# Shaping a minibinder against a fungal carbohydrate-binding module

The starting design is a 72-residue minibinder that lays two helices and an N-terminal loop against its target, a carbohydrate-binding module family 13 protein from Hydnum rufescens UP504 (possibly a single domain of it).

Target sequence: MAPTSVFKNLQSQTVADLDTVSKKFVNGYPLSGHPNQQWILEHDHDDYYFIKNAGFGEYLSIEGDLNKPHDGTRVIGSAQKQSWKVTTDSSPTHRRIFYRNTQFVVDLDRGLAAPGTPIQLWTSGGTPNQAWIFESASI

Starting design: QPPRSDEPPTPEEEVELYLEAFRENLAYYKENMDKGSGERLRILAAMIRELIEKYKDNPEARKKLEEALKEV

Structure prediction before any mutation:
């Protein structure tokens, strides 16, 4: 099953948004109801998924060398899909999204609610700005 | 791993984040004039008005935000 969801950040309450201006960067942005904020999980294996943006049809990926993620690597939309491990933490409603089998997670920079706040890879720290609530969306 | 500040942004830093998003989307809207970019710009303007209220006692921050809205 591949439900369509928004990814709401636990700290900011904004959502993961594939920026309609750059058509590349994924940022935190207030919920708009538009498809660029809606994501489809396509099962890969185990608890790994490809994550497709409903608005652009592109996949969650990273900027730069795919084999050299680091703190601050920007999360982007790309035609090239990547496998993401989606887990829960101590709260079963909170998801953390790991890049491949690494310890880098999808991170909203300092958990800021400001529109356009970068979403990036960061070393997993168990912090609320790295936790996401997946809420059903209607397309 | 370089340490990341867990401190909230300063008013100046927060204002600049909002203004950067607003300016970028305003420029995009002026070039494209499509419904989606217009709606995104309206959402940003509403958030800036809320931020003006948040910073009502900070004249420098308030002035920058108000000036940005006048460009619409």
């Amino acid at each position: 099953m591949a439900p369509t969801s928004v990814f709401k950040n636990l700290q900011s309450q904004t959502v993961a948004d594939l920026d309609t201006v750059s058509k590349k960067f994924v940022n935190g942005y207030p919920l708009s109801g538009h498809p660029n904020q809606q994501w489809i999980l396509e099962h890969d294996h185990d608890d790994y998924y490809f994550i497709k943006n409903a608005g652009f049809g592109e996949y969650l990926s990273i900027e730069g060398d795919l084999n050299k993620p680091h703190d601050g690597t920007r999360v982007i939309g790309s035609a090239q899909k990547q496998s993401w491990k989606v887990t829960t933490d101590s709260s079963p409603t909170h998801r953390r999204i790991f890049y491949r089998n690494t310890q880098f997670v999808v991170d909203l920079d300092r958990g800021l609610a400001a529109p356009g706040t970068p979403i990036q890879l960061w070393t997993s720290g168990g912090t609320p700005n790295q936790a996401w609530i997946f809420e059903s969306a209607s397309i | 791993q370089p340490p990341r500040s867990d401190e909230p942004p300063t008013p100046e830093e927060e204002v600049e984040l909002y203004l950067e998003a607003f300016r970028e989307n305003l420029a995009y809207y002026k070039e494209n004039m499509d419904k989606g970019s217009g709606e995104r710009l309206r959402i940003l303007a509403a958030m800036i008005r809320e931020l003006i209220e948040k910073y009502k006692d900070n004249p420098e921050a308030r002035k920058k935000l108000e000036e940005a809205l006048k460009e619409v």

The binder's loop reaches target Asp107 and Trp122. Helix 1 runs past target Arg110, Ala114, Pro115 and Val21, while helix 2 faces target Asp17, Tyr29, Pro30 and His34.

All structures and binding outcomes here are computed, not measured. Each design is built from the best design so far and compared with it, and replacements always refer to the binder.

## The two helices

Q: Does Met47Val make this a better binder?

A: No, it is predicted to be a worse one. Met47, in helix 2, rests against target Pro30 and Pro115. The shorter valine may not span both, but the model cannot place this design reliably.

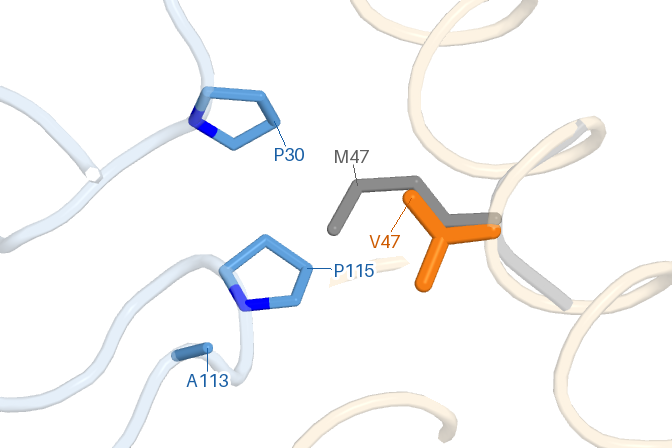
Met47Val overlaid on the earlier pose near target Pro30 and Pro115, with the old side chain gray, the new one orange and target residues blue. Only one of the repeated predictions is pictured each time, with dashes for its possible hydrogen bonds; some don't hold up in repeat predictions, and the text doesn't count them.

Q: Does Asn25Arg/Gly36Leu render the binder less effective?

A: Yes, it is predicted to be less effective. Asn25 in helix 1 only grazes target Val21, and Gly36 in helix 2 has no lasting contact. Both replacements add bulk, but with the pose uncertain, neither can be singled out.

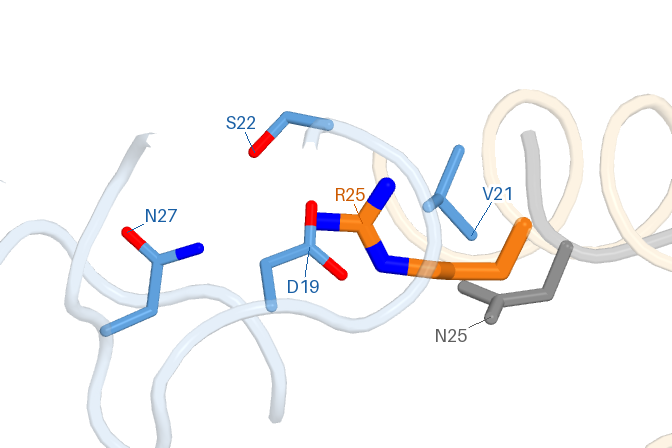
Asn25Arg overlaid on the earlier pose near target Asp19 and Val21.

Q: Does Glu24Arg/Gly36Leu/Ser37Gln make the binder stickier?

A: Yes, it is predicted to be stickier. Glu24 sits near the like-charged target Asp19, and arginine plausibly relieves that repulsion, though it only brushes the target.

In helix 2, two previously idle positions join in: Leu36 lies against target Thr20 and His34, and Gln37 hydrogen-bonds to that threonine. Binder Tyr28 and Arg40 also gain hydrogen bonds, to target Lys23 and Thr20 respectively. The replacements share the credit, and all three carry forward.

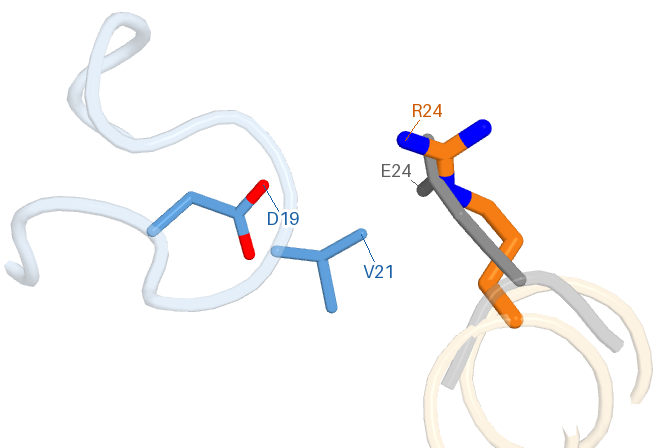
Glu24Arg beside target Asp19 and Val21.

Q: Does the Leu17Ile/Arg40Trp design bind better or worse?

A: Much worse, by prediction, with no dependable pose. Leu17 in helix 1 touches target Ala114. Arg40 in helix 2 forms a salt bridge with target Asp17, hydrogen-bonds to Thr20 and leans on Tyr29. Tryptophan cannot supply that charge, although isoleucine's different branching may also matter.

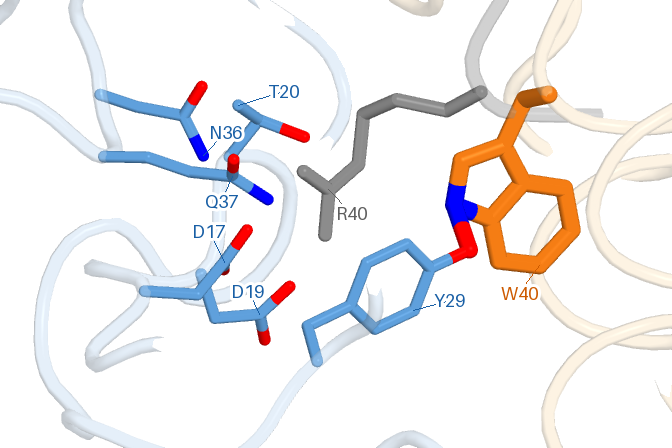
Arg40Trp among target Asp17, Thr20 and Tyr29.

Q: Does Arg40Lys/Leu51Arg improve recognition of the target?

A: No, predicted recognition worsens sharply, and the placement becomes unreliable. Lysine keeps the charge facing target Asp17 but lacks arginine's flat, hydrogen-bonding guanidinium group. Leu51 makes no regular target contact, yet a charge there could disturb the binder's own core.

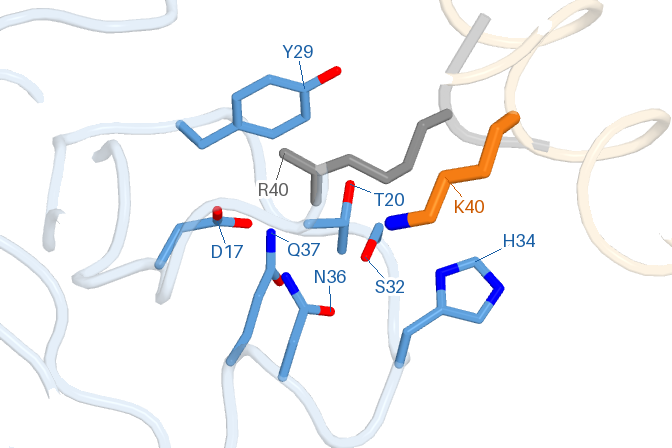
Arg40Lys overlaid on the earlier pose near target Asp17, Thr20 and Tyr29.

Q: Does Leu17Phe/Gln37Asn make this a better binder?

A: No, a far worse one is predicted, without a trustworthy pose. Phenylalanine may crowd target Ala114, while asparagine, one carbon shorter than glutamine, may fall short of the hydrogen bond to target Thr20.

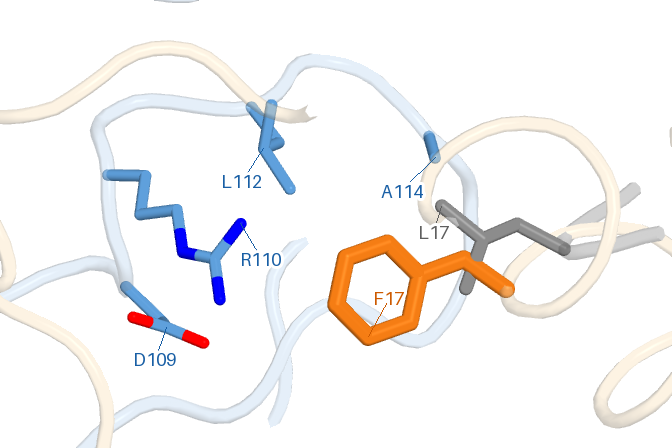
Leu17Phe near target Leu112 and Ala114.

## The N-terminal loop and the target's acidic patches

Q: Does Glu7Arg/Tyr18Phe/Arg40Tyr render the binder less effective?

A: Yes, far less effective in the model, which settles on no clear pose. Glu7 in the loop skims target Arg110, so arginine there could be repelled. Phe18 keeps the ring that meets target Ala114 and Pro115 but loses its hydroxyl. Tyr40 gives up the charge paired with target Asp17.

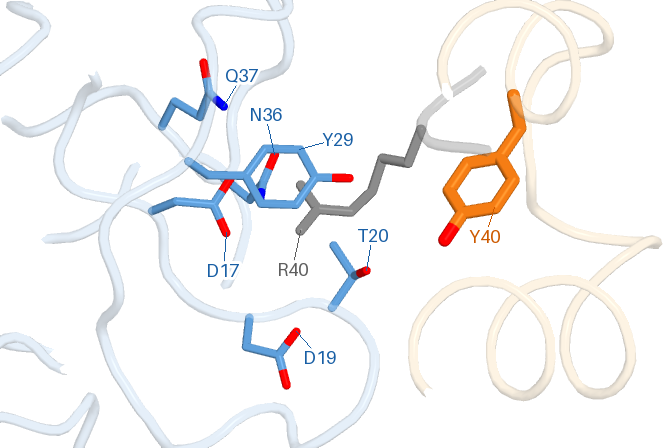
Arg40Tyr overlaid on the earlier pose near target Asp17, Thr20 and Tyr29.

Q: Does Gln1Phe/Arg4Glu make the binder stickier?

A: No, it is expected to be much less sticky, and its position is uncertain. Gln1 has no stable contact by this stage, whereas Arg4 pairs with target Asp107 and Asp109 and lies against Trp122. Putting glutamate among those acids is the likelier cause.

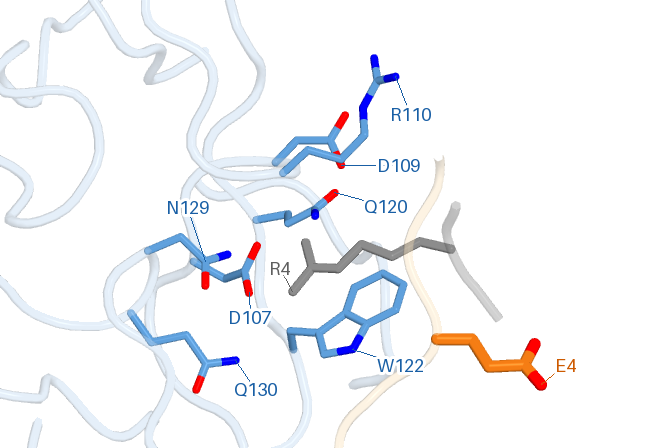
Arg4Glu overlaid on the earlier pose near target Asp107, Asp109 and Trp122.

Q: Does the Glu7Asp/Arg24Met/Glu39Gln design bind better or worse?

A: Predicted binding drops steeply, leaving no reliable pose. Asp7 shortens a side chain that hardly reaches target Arg110, and Met24 removes the positive charge near target Asp19. Gln39 neutralizes the helix 2 glutamate that hydrogen-bonds to target His34. Their effects cannot be separated.

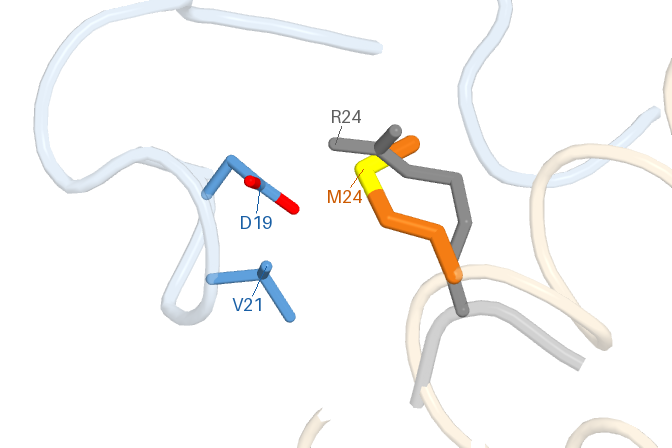
Arg24Met beside target Asp19 and Val21.

Q: Does Asn25Arg alone improve recognition?

A: No, predicted recognition is far poorer, and the pose is in doubt. Asn25 makes only glancing contact with target Thr20, Val21 and Tyr29. A long, charged side chain may not fit there, which could also explain the earlier Asn25Arg/Gly36Leu result.

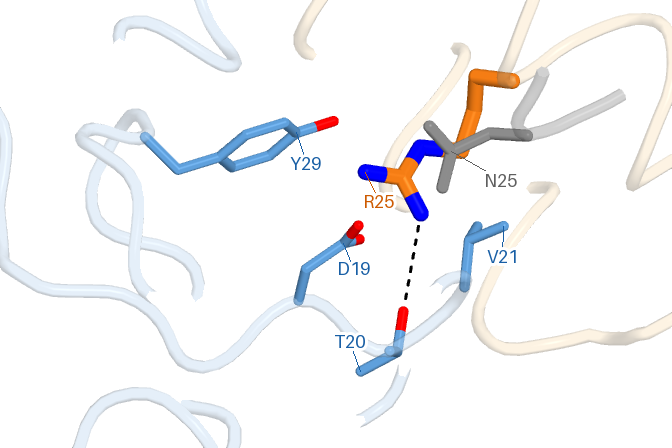
Asn25Arg near target Thr20, Val21 and Tyr29.

Q: Does Arg4Asn/Ala21Tyr/Leu44Tyr make this a better binder?

A: No, it is modelled as much worse and cannot be placed with confidence. Asn4 cannot form salt bridges with target Asp107 and Asp109. Ala21 in helix 1 and Leu44 in helix 2 both touch target Pro115, where a pair of tyrosine rings may be too bulky.

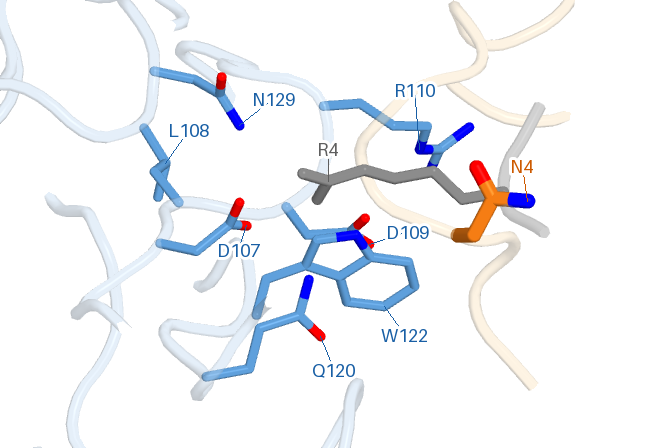
Arg4Asn near target Asp107, Asp109 and Trp122.

Q: Does Arg40Asn render the binder less effective?

A: Yes, predicted binding is far weaker, with no settled pose. Short, neutral asparagine cannot reproduce the salt bridge to target Asp17 and probably misses Thr20 and Tyr29. This lone replacement, alongside the tryptophan, lysine and tyrosine designs, suggests that arginine's charge and shape both matter.

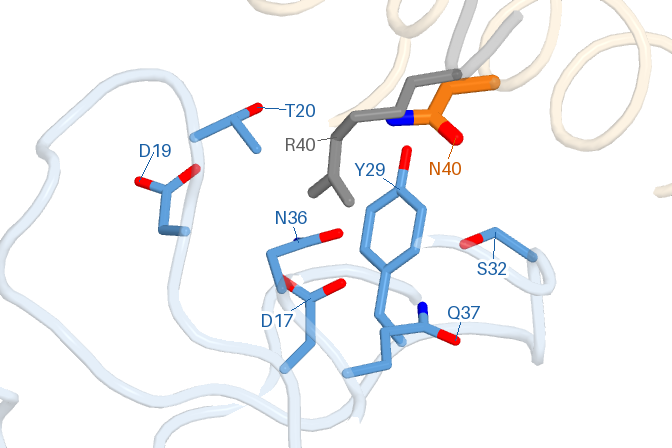
Arg40Asn among target Asp17, Thr20 and Tyr29.

## Along helix 1

Q: Does Glu13Asp/Tyr28Leu/Leu36Ile make the binder stickier?

A: No, it is predicted to be far less sticky, with an unresolved pose. Asp13 has less reach for the salt bridge to target Arg110. Leu28 lacks the hydroxyl for bonding to target Lys23, and Ile36 changes the shape presented to target Thr20 and His34. Any could contribute.

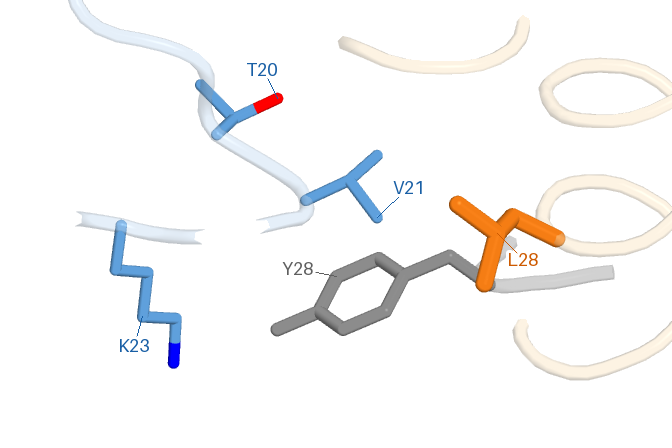
Tyr28Leu near target Val21 and Lys23.

Q: Does the Arg4His/Ala21Ser/Tyr28Val design bind better or worse?

A: Worse, according to the prediction. His4 loses the salt bridges to target Asp107 and Asp109 and the contact with Trp122. Val28 still meets target Val21 but drops the bond to Lys23. Ser21 gains a hydrogen bond to the backbone of target Pro115, apparently too little to compensate.

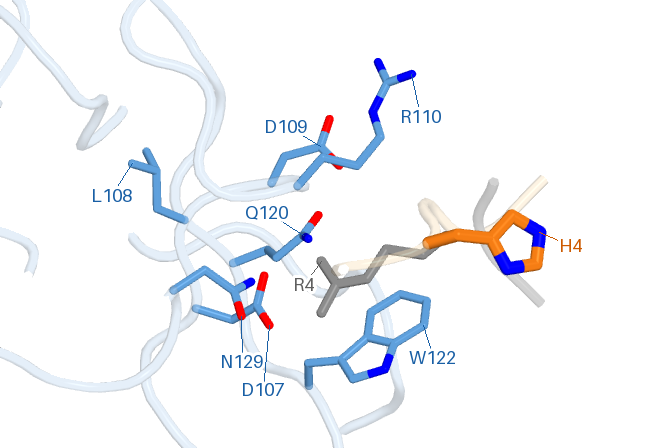
Arg4His near target Asp107, Asp109 and Trp122.

Q: Does Leu17Arg improve recognition?

A: No, predicted recognition worsens. Arg17 keeps the contact with target Ala114 and adds a salt bridge to Asp109, but it also approaches the target's positive Arg110. Binder Glu39 meanwhile stops resting against target His34. These costs seem to outweigh the new charge pair.

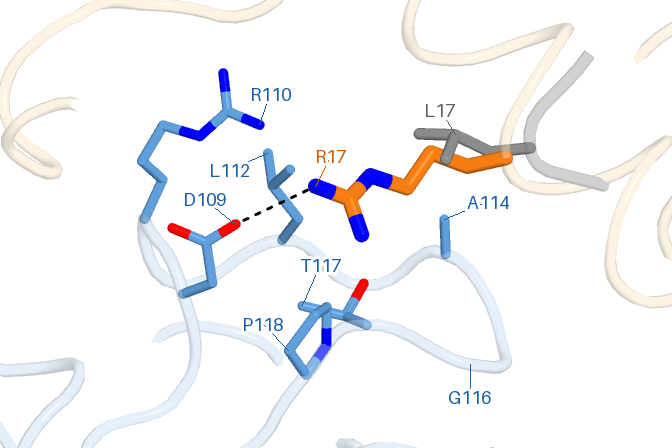
Leu17Arg near target Asp109, Arg110 and Ala114.

Q: Does Ala21Glu make this a better binder?

A: Yes, it is predicted to be a much better one, and Glu21 carries forward. Alanine touches only target Pro115, whereas glutamate also reaches Tyr29 and Gly116. Binder Gln1 picks up a hydrogen bond to the backbone of target Asp71.

A slender, flexible side chain may fill space that serine leaves empty and tyrosine could overfill. Charge does not readily explain the gain, since Glu21 sits close to the target's negative Asp19.

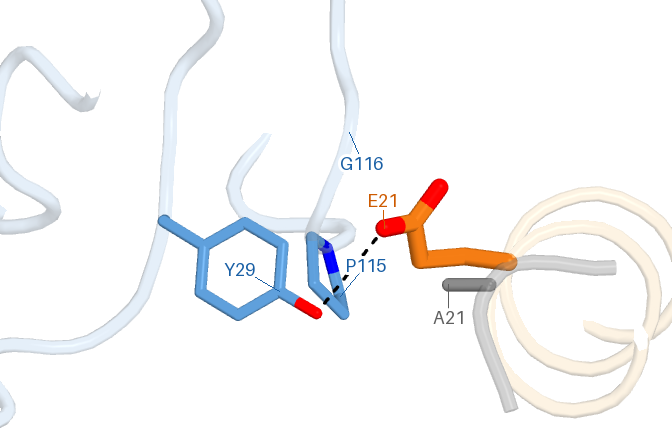
Ala21Glu against target Tyr29, Pro115 and Gly116.

## The target's prolines and the binder's loop

Q: Does Thr10Ser/Met47Val render the binder less effective?

A: No, it is predicted to be more effective, and both replacements carry forward. The contacts do not explain why. Position 10 in the loop stays clear of the target, Val47 keeps target Pro30 but loses Pro115, and the Gln1 bond disappears. Met47Val fared worse in the starting design, so its effect may depend on Ser10 or the intervening replacements.

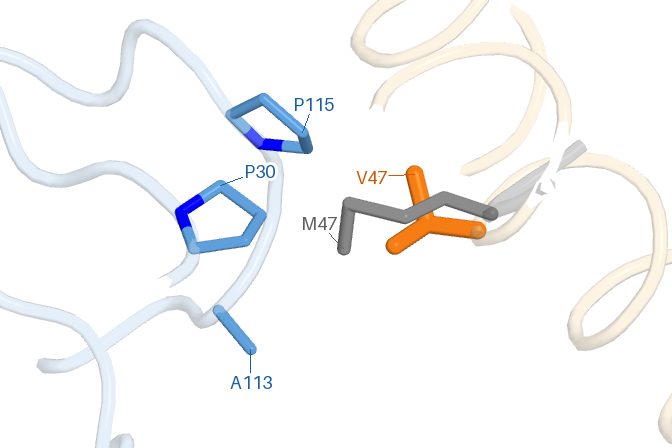
Met47Val near target Pro30 and Pro115.

Q: Does Gln1Phe/Glu13Thr/Glu39Gln make the binder stickier?

A: No, the model makes it much less sticky and finds no convincing pose. Gln1 has no persistent contact to lose. Thr13 forfeits the salt bridge to target Arg110, and Gln39 may weaken the bond to target His34, making these the likelier causes.

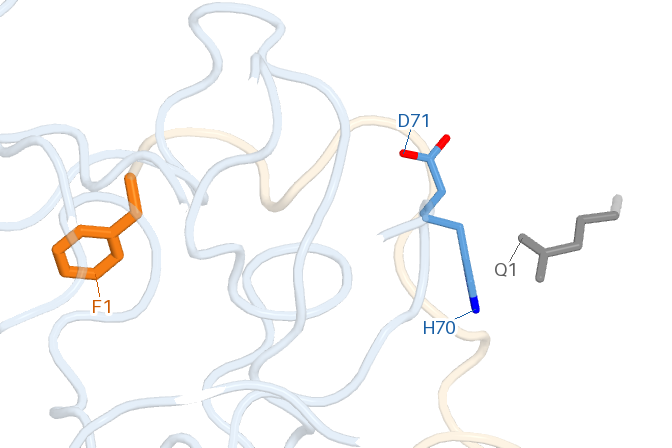
Gln1Phe overlaid on the earlier pose near target His70 and Asp71.

Q: Does the Pro9Lys/Tyr18Lys design bind better or worse?

A: Predicted binding falls heavily, and the pose is unreliable. Pro9 in the loop sits against target Leu112, and Tyr18 covers target Ala114 and Pro115. Flexible, charged lysines are probably poor substitutes for rings on this nonpolar surface.

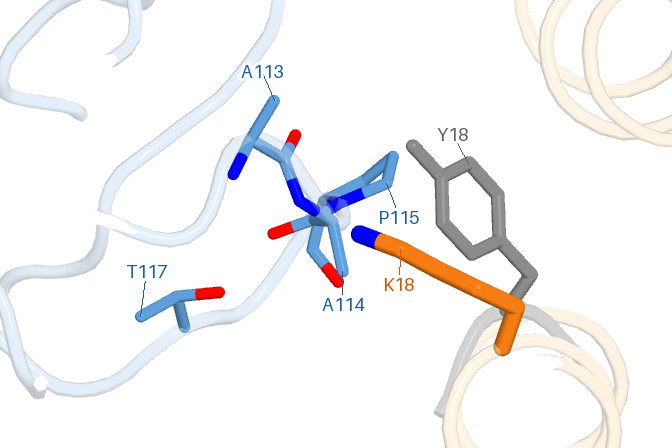
Tyr18Lys overlaid on the earlier pose near target Ala114 and Pro115.

## What this target wants

The best design overall carries Thr10Ser/Ala21Glu/Glu24Arg/Gly36Leu/Ser37Gln/Met47Val. It is predicted to bind far better than the start, through a confidently modelled interface in which Arg24 now forms a salt bridge with target Asp19.

Final design: QPPRSDEPPSPEEEVELYLEEFRRNLAYYKENMDKLQGERLRILAAVIRELIEKYKDNPEARKKLEEALKEV

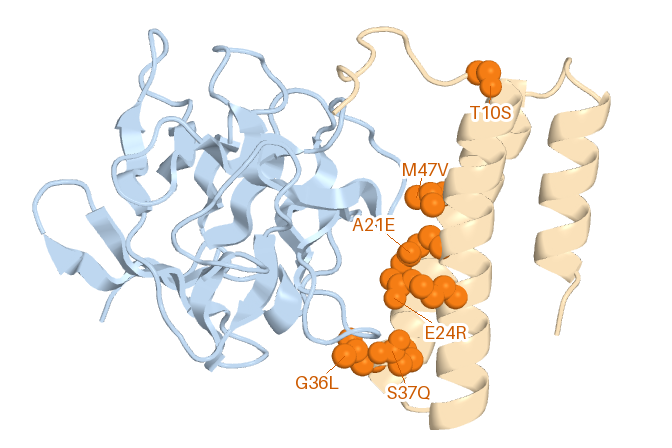
The final complex, with the target pale blue, the binder pale orange and side chains that differ from the start as orange spheres.

The predictions favor long, complementary charges: binder Arg40 at target Asp17, Arg4 at target Asp107 and Asp109, Arg24 at target Asp19, and Glu13 at target Arg110. They also favor hydrogen bonds from binder Tyr28, Gln37 and Glu39 to target Lys23, Thr20 and His34 respectively, with binder Leu36 alongside that histidine.

The target's nonpolar stretch from Leu112 to Pro115 suits binder Pro9, Leu17, Tyr18 and Leu44, while binder Ile43 and Val47 cover target Pro30. Position 21 does best with glutamate reaching across target Tyr29 and Pro115.

The clearest things to avoid, each tested alone, are arginine at binder position 17 or 25 and asparagine at 40. More tentatively, because those replacements came in groups, the predictions disfavor any other substitute for Arg40 or Arg4, shortened polar contacts, and lysines on the nonpolar stretch.